Researcher: The target is the bacterial molybdopterin synthase sulfur carrier subunit: MPRDLSRLCGKPRASRIQSSHRAEVFQNGDMKITVQLFASLRDAVGARELEIEAPESATPFQIAERLALQFPKLAPHLPSISFAVDGEFVPADVSLQQVKELALLPPVSGG

The starting antibody Fv, numbered sequentially along each chain, is: VH: QVQLQQSRAELARPGASVKMSCKASGYTSDYLEIQWVKQRPGQALEWIGYIDINSGDKKNNQKFKDKATLTADKSSSTAYMQLSSLTSDDSAVYYCARFLKSDEYWGQGTTLTVSS VL: DIVLTQSPAILSVTPGDSVSLSCRASQSVSLFLHWYQQRSHESPRLLITYATALASGIPSRFSGNGSGTDFTLNINSVETEDFGMYFCQQRVDTPYTFGGGTKLEIK

Backbone model:
């Protein structure tokens, strides 16, 4: 039997507004997306994972920008942030229709 | 390469309406949120609102709710702004723009002159 | 609406001078403050995004700092191409308001 997946998300308790793993970033969103945060982005938010509700037309960058309103330490990362879905990088400005998980990553080191 | 091409200058009489366009080209994205901005001669920029060409999602500055109507045509990737009940205060350059991470694209502007 | 107040209104300088332009917000805009340059008869050009980050293609003589309500655009060693209008804009809440501008002119 696989382990309970809720324990893989951790238990972040820093400055939560509503629930321990939710962020309310859009007023009229019907699509549930799990946002996975890595490296310095995870440190900026204080969580490995957040659940959000977003409009069907939401883009990766819109989500990141809205999260930075709630988590101000994320804002300096926005110009260089990268996004992935299902282990593959995606453009910042494409619709996430039918996407359930979105990874937010710092830029890949070239070197 | 993203480009925003705006419609040509307009000359209109008070009380009339005009509809100007902003055609987006050169992208692969299905997210095309177009901002509209007014600038009267020698004055600051005023944000009018935005519309996403593909979804139709929009937001207007309350100041312009009865002046400017934002629409879009997904098939031609074109955003439109209709200005109604024109007065001399509506004489301005109107820009469309697309905000991205660290890149922005601005149209060349459409000049509206309202002359009695 | 969030009001952005820019100062000074006019700044007269000689090429080679270093200058600072101020933008103050009526309430916190966090880091959601952007700086634009507008030369005569041109569309606005993004210089600084999110208060401190250079936009694509912008020379390193431009820099921004600040957060919350007080923001500064710095131009180190002004070049002749830098003369024109400078605007700040906030994008934390609609309407996405602009400041009144600072005119940078040759002395």
């Amino acid at each position: 039997m696989p382990r309970d997946l809720s324990r893989l998300c951790g238990k972040p308790r820093a400055s939560r507004i509503q629930s321990s793993h939710r962020a309310e970033v859009f007023q009229n969103g019907d699509m549930k997306i799990t946002v996975q945060l890595f490296a310095s982005l995870r440190d900026a938010v204080g969580a490995r994972e957040l659940e959000i509700e977003a409009p069907e037309s939401a883009t990766p960058f819109q989500i990141a920008e809205r999260l930075a309103l709630q988590f101000p330490k994320l804002a300096p990362h926005l110009p260089s942030i990268s996004f992935a879905v299902d282990g593959e990088f995606v453009p910042a400005d494409v619709s996430l229709q039918q996407v359930k998980e979105l990874a937010l990553l710092p830029p890949v080191s070239g070197g | 390469q993203v480009q925003l091409q705006q419609s040509r200058a307009e000359l209109a009489r008070p009380g009339a309406s005009v509809k100007m366009s902003c055609k987006a080209s050169g992208y692969t994205s299905d997210y095309l949120e177009i901002q509209w901005v007014k600038q009267r001669p020698g004055q600051a920029l005023e944000w009018i609102g935005y519309i996403d060409i593909n979804s139709g999602d929009k937001k207007n500055n309350q100041k312009f709710k009865d002046k400017a109507t934002l629409t879009a045509d997904k098939s031609s990737s074109t955003a439109y702004m209709q200005l109604s009940s024109l007065t001399s205060d509506d004489s301005a350059v109107y820009y469309c723009a697309r905000f991205l991470k660290s890149d922005e694209y601005w149209g060349q502007g459409t000049t509206l002159t309202v002359s009695s | 609406d969030i009001v952005l107040t820019q100062s000074p209104a006019i700044l007269s300088v000689t090429p080679g001078d270093s200058v600072s332009l101020s933008c103050r917000a009526s309430q916190s805009v966090s880091l959601f403050l952007h700086w634009y340059q507008q030369r005569s008869h041109e569309s606005p050009r993004l210089l600084i995004t999110y208060a401190t980050a250079l936009a694509s293609g912008i020379p390193s003589r431009f820099s921004g700092n600040g957060s919350g309500t007080d923001f500064t655009l710095n131009i180190n060693s002004v070049e002749t191409e830098d003369f024109g209008m400078y605007f700040c804009q906030q994008r934390v809440d609609t309407p996405y308001t602009f400041g009144g501008g600072t005119k940078l002119e040759i002395k």

Modeller: All structures and binding effects here are predictions, so experiments might show something different.

Researcher: If we introduce heavy-chain p.Ser29Arg and light-chain p.Phe32Leu, should we expect the binder to improve?

Modeller: No, expect a steep decline. In the starting design, our first reference, heavy-chain Ser29 hydrogen-bonds to the backbone of target Asp93, while light-chain Phe32 lies against target Glu65, Ala68 and Leu69. The candidate has no reliable pose. Arginine may crowd the loop, or leucine may cover the helix less well than a ring.

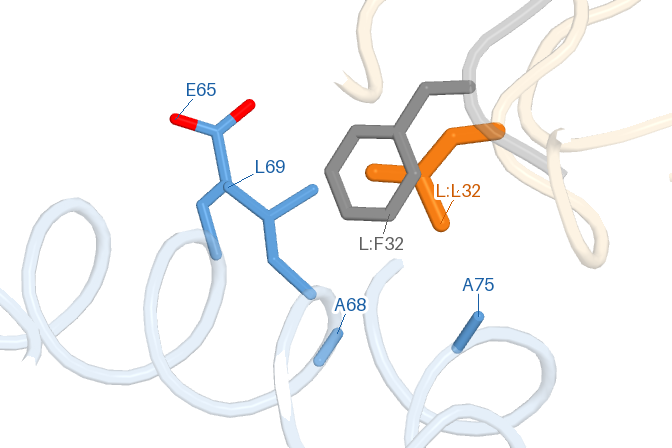
Light-chain p.Phe32Leu beside target Glu65, Ala68, Leu69 and Ala75, with the old side chain gray, the new one orange and target residues blue. In every panel, a dashed line is a polar contact in that particular model; a bond that most other predictions lack is treated as absent in the text.

Researcher: Does heavy-chain p.Tyr31Phe with light-chain p.Tyr50His raise, lower or preserve binding?

Modeller: It lowers predicted binding sharply. In the reference, heavy-chain Tyr31 hydrogen-bonds to target Gln62, and light-chain Tyr50 bonds to target Glu65 while resting on Leu78 and Pro79. Phenylalanine lacks the hydroxyl and histidine is shorter, so both bonds may be lost, though the candidate's placement is uncertain.

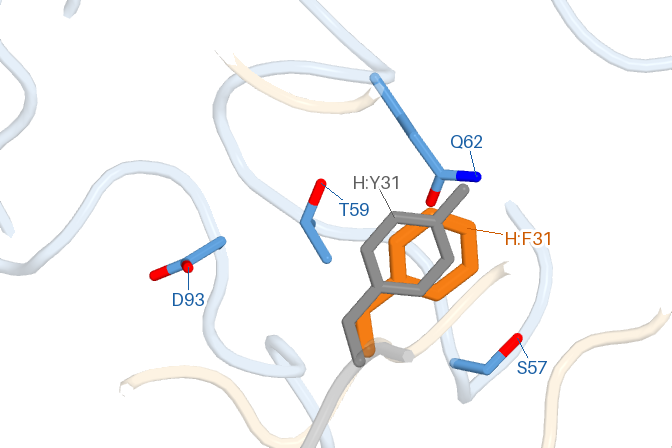
Heavy-chain p.Tyr31Phe, overlaid on the earlier pose near target Thr59, Gln62 and Asp93.

Researcher: In short, what is the expected effect of heavy-chain p.Glu104Met with light-chain p.Leu31Tyr?

Modeller: They are expected to enhance binding greatly, and this candidate becomes the reference. Light-chain Tyr31 keeps leucine's contacts with target Ala75 and Pro76 and also reaches Pro72; aromatic rings often stack well on prolines. Heavy-chain position 104 has no stable target contact before or after, but could act indirectly. Elsewhere, heavy-chain Tyr27 gains a hydrogen bond to target Asp93, while heavy-chain Arg98 loses its salt bridge there.

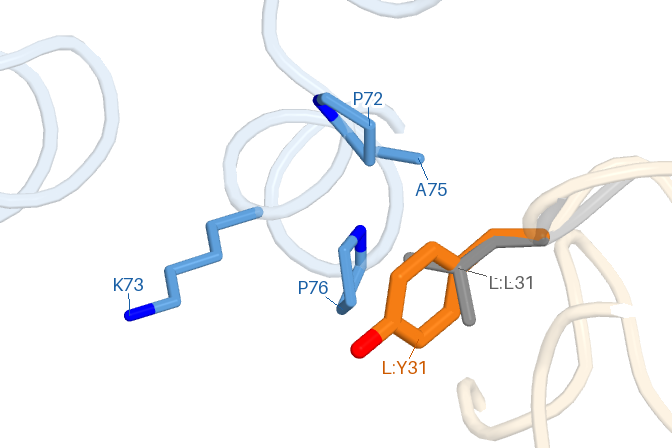
Light-chain p.Leu31Tyr near target Pro72, Ala75 and Pro76, with the old binder overlaid on the new pose.

Researcher: If heavy-chain p.Lys101Arg and light-chain p.Tyr31Leu are made, does binding suffer?

Modeller: Yes, it is predicted to suffer. Heavy-chain Arg101 keeps lysine's contact with target Ala92, adding Phe61 and hydrogen bonds to the Leu78 and Ile81 backbone. However, heavy-chain Ser29 loses its bond to target Asp93. Light-chain Leu31 touches the same residues as tyrosine, perhaps less snugly. Extra hydrogen bonds at one spot do not guarantee a better design.

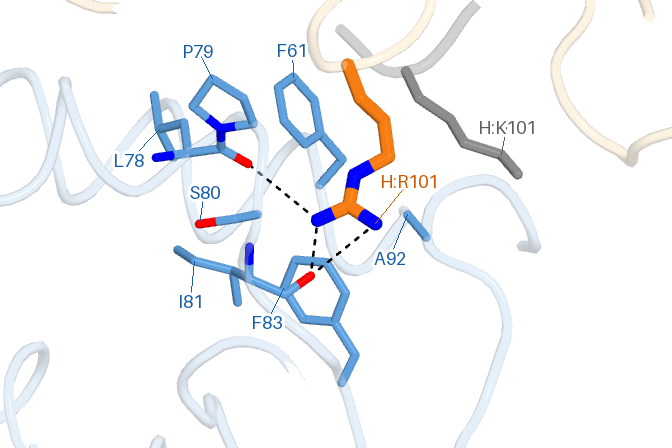
Heavy-chain p.Lys101Arg among target Phe61, Leu78, Ile81 and Ala92.

Researcher: Does heavy-chain p.Asp57Glu with light-chain p.Phe32Leu help or hurt?

Modeller: It hurts badly in the prediction, leaving no dependable pose. Heavy-chain Asp57 has no lasting target contact in the reference, whereas light-chain Phe32 covers target Glu65, Ala68 and Leu69. Suspicion again falls on losing that ring, although the mutation is not tested alone.

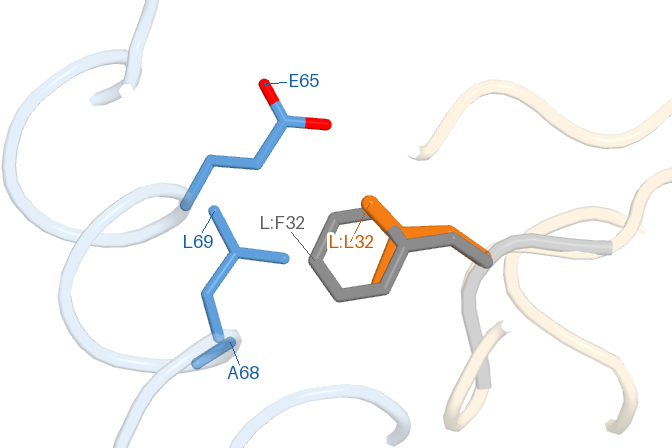
Light-chain p.Phe32Leu, overlaid on the earlier pose beside target Glu65, Ala68 and Leu69.

Researcher: Should we expect improvement from heavy-chain p.Tyr31Phe and p.Glu33Met?

Modeller: No, expect a large decline. Heavy-chain Phe31 still meets target Gln62, trading Pro2 for Thr59 and Asp93. Heavy-chain Met33 gives up glutamate's contacts with target Met1 and Pro2. Heavy-chain Tyr27 and Ser29 also lose their hydrogen bonds to target Asp93, which the restored salt bridge from heavy-chain Arg98 apparently cannot offset.

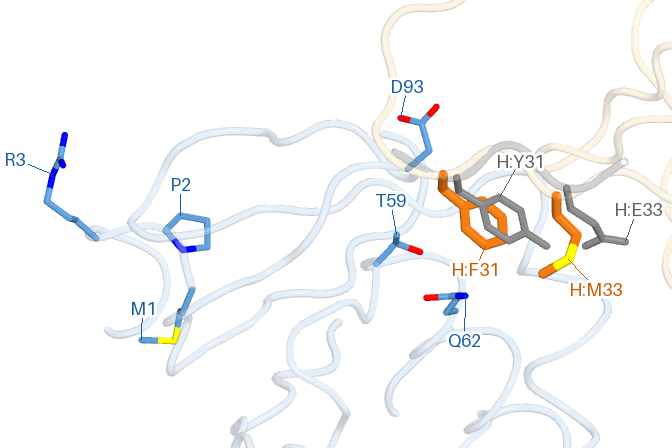
Heavy-chain p.Tyr31Phe and p.Glu33Met with target Met1, Pro2, Thr59, Gln62 and Asp93.

Researcher: Do heavy-chain p.Tyr50Phe and p.Asp57Ser raise, lower or preserve binding?

Modeller: They roughly preserve predicted binding, so the reference stays. Removing the heavy-chain Tyr50 hydroxyl costs a hydrogen bond to the backbone of target Arg3, and heavy-chain position 57 remains without a steady partner. The pose shifts, and heavy-chain Lys101 gains a bond to the backbone of target Ile81. The lost bond seems dispensable or compensated.

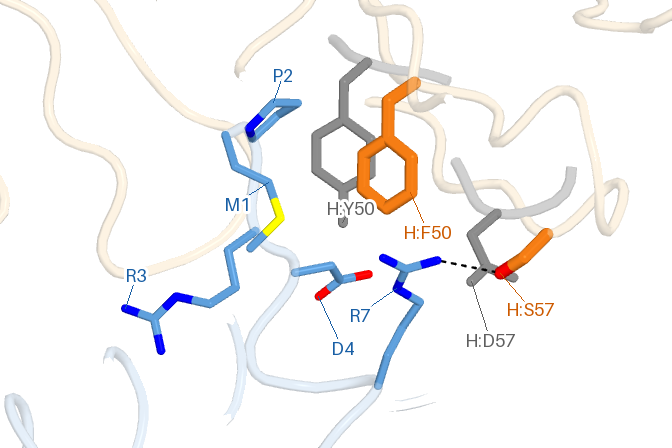
Heavy-chain p.Tyr50Phe and p.Asp57Ser near target Pro2, Arg3, Asp4 and Arg7.

Researcher: Briefly, what should heavy-chain p.Ser102Leu with light-chain p.Tyr96Val do?

Modeller: They are expected to diminish binding greatly. In the reference, heavy-chain Ser102 sits against target Phe61 and Pro79, while light-chain Tyr96 only grazes target Met1. Leucine may be too bulky for serine's niche, but there is no trustworthy pose to confirm that.

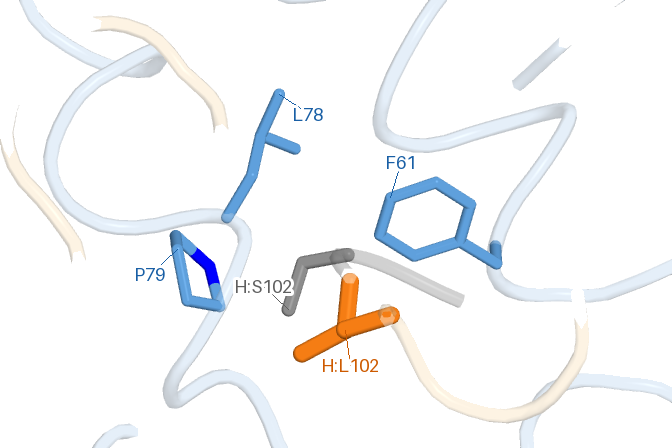
Heavy-chain p.Ser102Leu beside target Phe61, Leu78 and Pro79.

Researcher: Would binding suffer with light-chain p.Thr52Val and p.Val92Ile?

Modeller: No, it is predicted to improve, and both mutations enter the reference. Light-chain Val52 settles onto target Pro76, and light-chain Ile92 onto target Leu69, where their predecessors made only glancing contact. Swapping a hydroxyl for a methyl and adding a carbon plausibly tighten these nonpolar contacts, though their shares cannot be separated.

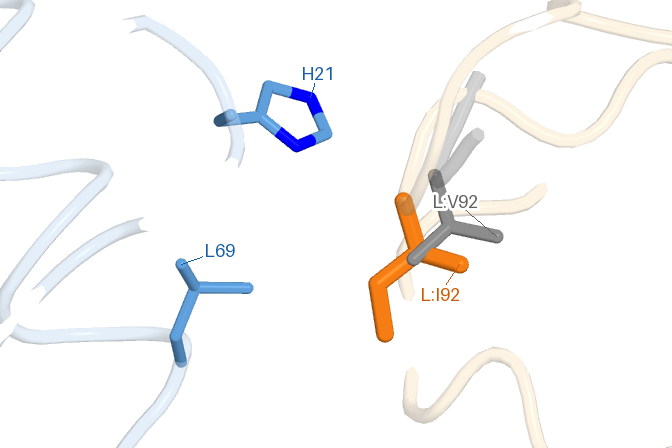
Light-chain p.Val92Ile with target His21 and Leu69.

Researcher: Do light-chain p.Phe32Arg and p.Thr49Phe help or hurt?

Modeller: They hurt modelled binding severely, and the candidate cannot be placed with confidence. Arginine would bring charge to where light-chain Phe32 meets target Ala68 and Leu69, a cost that nearby Glu65 may not repay. Light-chain Thr49, a framework residue, already touches target Pro79, so a ring might not fit there.

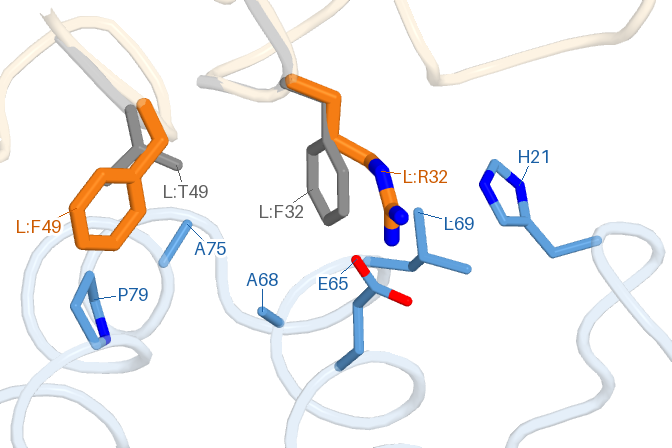
Light-chain p.Phe32Arg and p.Thr49Phe, overlaid on the earlier pose near target Glu65, Ala68, Leu69 and Pro79.

Researcher: If we introduce heavy-chain p.Tyr31Asn and light-chain p.Phe32Leu, should the binder improve?

Modeller: No, expect a major decline. Heavy-chain Asn31 retains target Thr59 but loses tyrosine's packing and hydrogen bond with Gln62. Light-chain Leu32 retains target Leu69 but loses Glu65 and Ala68. Both smaller side chains appear unable to span the surface that the rings cover.

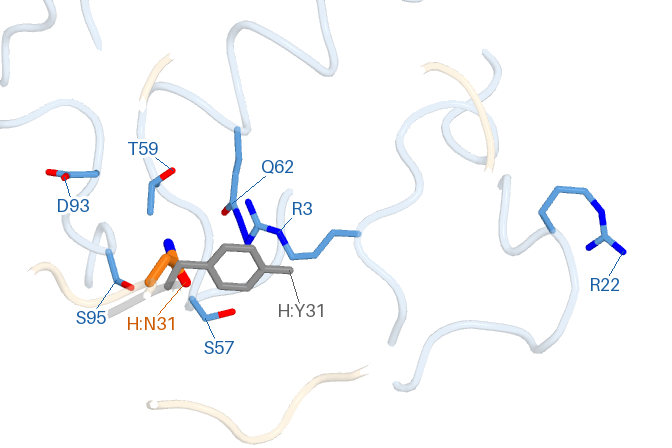
Heavy-chain p.Tyr31Asn near target Thr59, Gln62 and Asp93.

Researcher: Is binding raised, lowered or preserved by heavy-chain p.Arg98Lys with light-chain p.Tyr31Trp?

Modeller: It is lowered in the prediction. Heavy-chain Arg98 forms a salt bridge with target Asp93 in the current reference, but lysine scarcely reaches it. Light-chain Trp31 meets target Pro72, Ala75 and Pro76 just as tyrosine does, so its bulk adds no partner. It may disturb neighbours, since light-chain Tyr50 loses target Ala75 and heavy-chain Ser102 loses target Pro79.

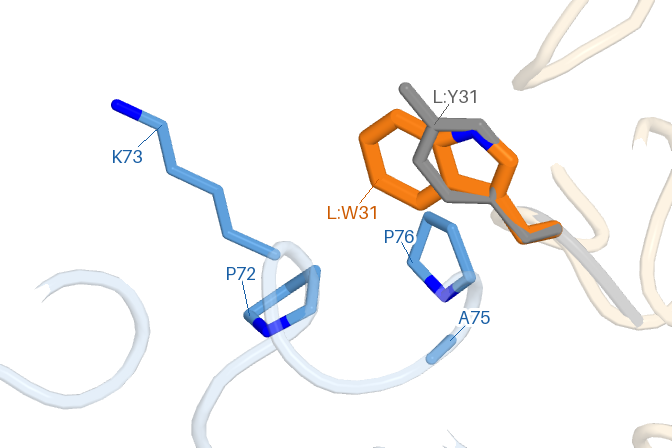
Light-chain p.Tyr31Trp near target Pro72, Ala75 and Pro76, with the old binder overlaid on the new pose.

Researcher: What effect is expected from heavy-chain p.Lys101Gly with light-chain p.Arg91Asp?

Modeller: Much weaker binding is expected, with no credible pose. Glycine removes the heavy-chain Lys101 side chain, which touches target Phe61 and Ala92 and hydrogen-bonds to the Ile81 backbone. Light-chain Arg91 has no stable target contact, but reversing its charge could unsettle the antibody's loops.

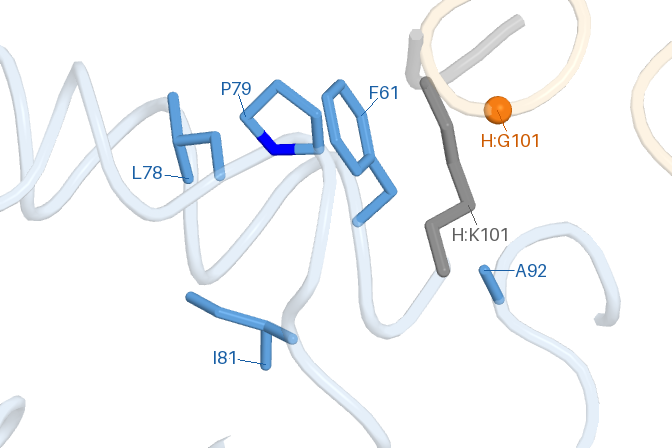
Heavy-chain p.Lys101Gly, overlaid on the earlier pose near target Phe61, Ile81 and Ala92.

Researcher: If heavy-chain p.Asp52Glu and light-chain p.Ala53Val are made, does binding suffer?

Modeller: No, predicted binding improves, making this candidate the reference. Light-chain Ala53 only brushes target Pro76 and Pro79, whereas valine's branched side chain rests on both. Heavy-chain position 52 has no steady target contact either way, so the added nonpolar packing is the likelier explanation, though unproven.

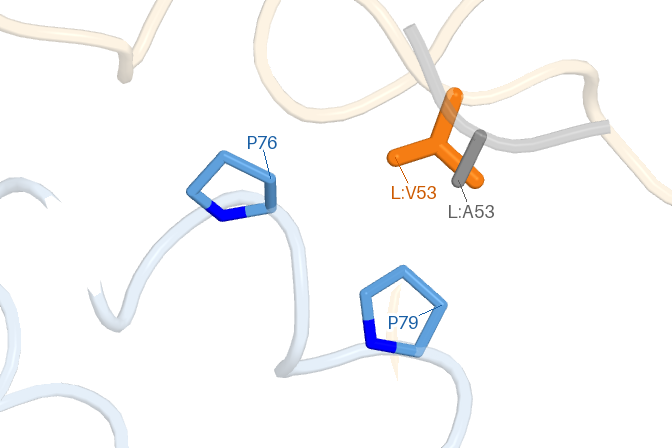
Light-chain p.Ala53Val beside target Pro76 and Pro79.

Researcher: Does heavy-chain p.Glu52Pro with light-chain p.Ser30Lys help or hurt?

Modeller: It is predicted to hurt. Light-chain Lys30 hydrogen-bonds to the backbone of target Leu69, where serine merely skims Pro72. Yet heavy-chain Tyr27 loses its hold on target Asp93, even as heavy-chain Arg98 gains a salt bridge there. Heavy-chain Pro52, like glutamate, lacks stable target contact but might distort its loop.

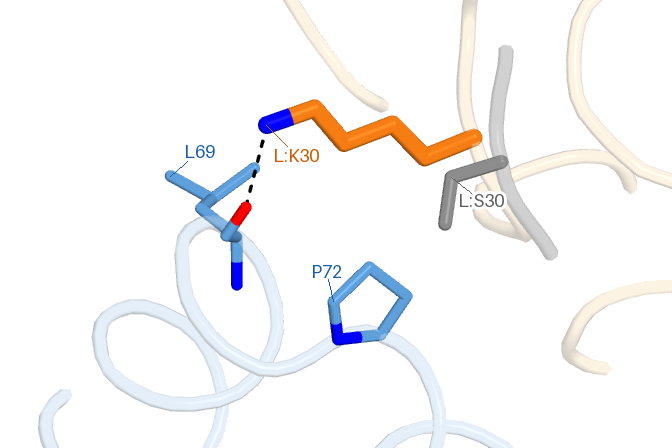
Light-chain p.Ser30Lys with target Leu69 and Pro72.

Researcher: Should we expect light-chain p.Val52Met and p.Arg91Gln to improve the binder?

Modeller: No, expect a sharp decline and no reliable pose. Methionine may be too long for the place light-chain Val52 occupies on target Pro76. Both candidates replacing light-chain Arg91 fare very poorly, hinting at a supporting role that target contacts do not explain.

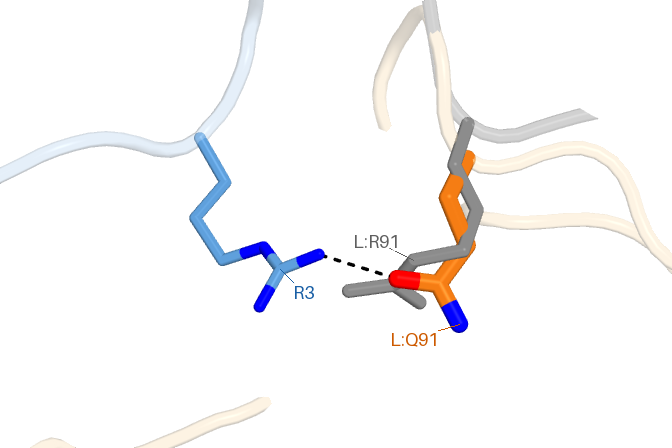
Light-chain p.Arg91Gln with target Arg3.

Researcher: Which design is best overall?

Modeller: It combines heavy-chain p.Asp52Glu and p.Glu104Met with light-chain p.Leu31Tyr, p.Thr52Val, p.Ala53Val and p.Val92Ile, and is predicted to bind far better than the start: VH: QVQLQQSRAELARPGASVKMSCKASGYTSDYLEIQWVKQRPGQALEWIGYIEINSGDKKNNQKFKDKATLTADKSSSTAYMQLSSLTSDDSAVYYCARFLKSDMYWGQGTTLTVSS VL: DIVLTQSPAILSVTPGDSVSLSCRASQSVSYFLHWYQQRSHESPRLLITYAVVLASGIPSRFSGNGSGTDFTLNINSVETEDFGMYFCQQRIDTPYTFGGGTKLEIK

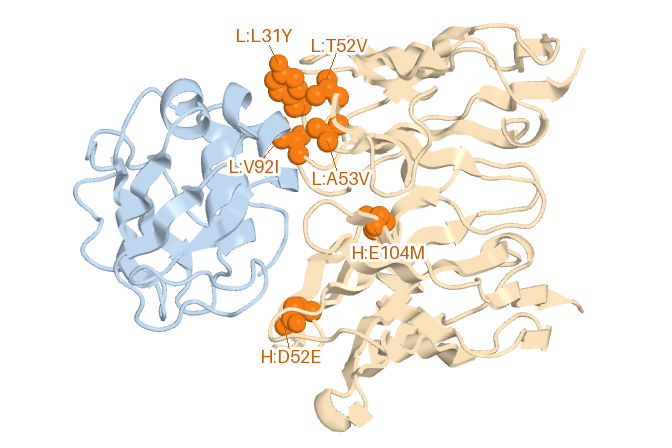
The final complex, with the target pale blue, the binder pale orange and side chains that differ from the start as orange spheres.

Researcher: What does this target want from a binder?

Modeller: The predictions favor light-chain aromatics on the target's helices: Tyr31 over target Pro72, Ala75 and Pro76, Phe32 over target Glu65, Ala68 and Leu69, and Tyr50 bonding to target Glu65. Around them they favor compact, branched nonpolar residues, with light-chain Val52 on target Pro76, light-chain Val53 on target Pro76 and Pro79, and light-chain Ile92 on target Leu69.

On the heavy chain, they favor hydrogen bonds from Tyr27, Ser29 and Asp30 to the target's Asp93 to Ser95 loop, and Tyr31 against target Thr59 and Gln62. They also favor keeping heavy-chain Arg98, Lys101 and the small Ser102.

Because the mutations come in pairs, each preference is an inference. Still, the predictions argue against shrinking the interface aromatics, removing the heavy-chain Tyr31 hydroxyl, adding bulk where contact is already close, or replacing light-chain Arg91 just because it seems idle.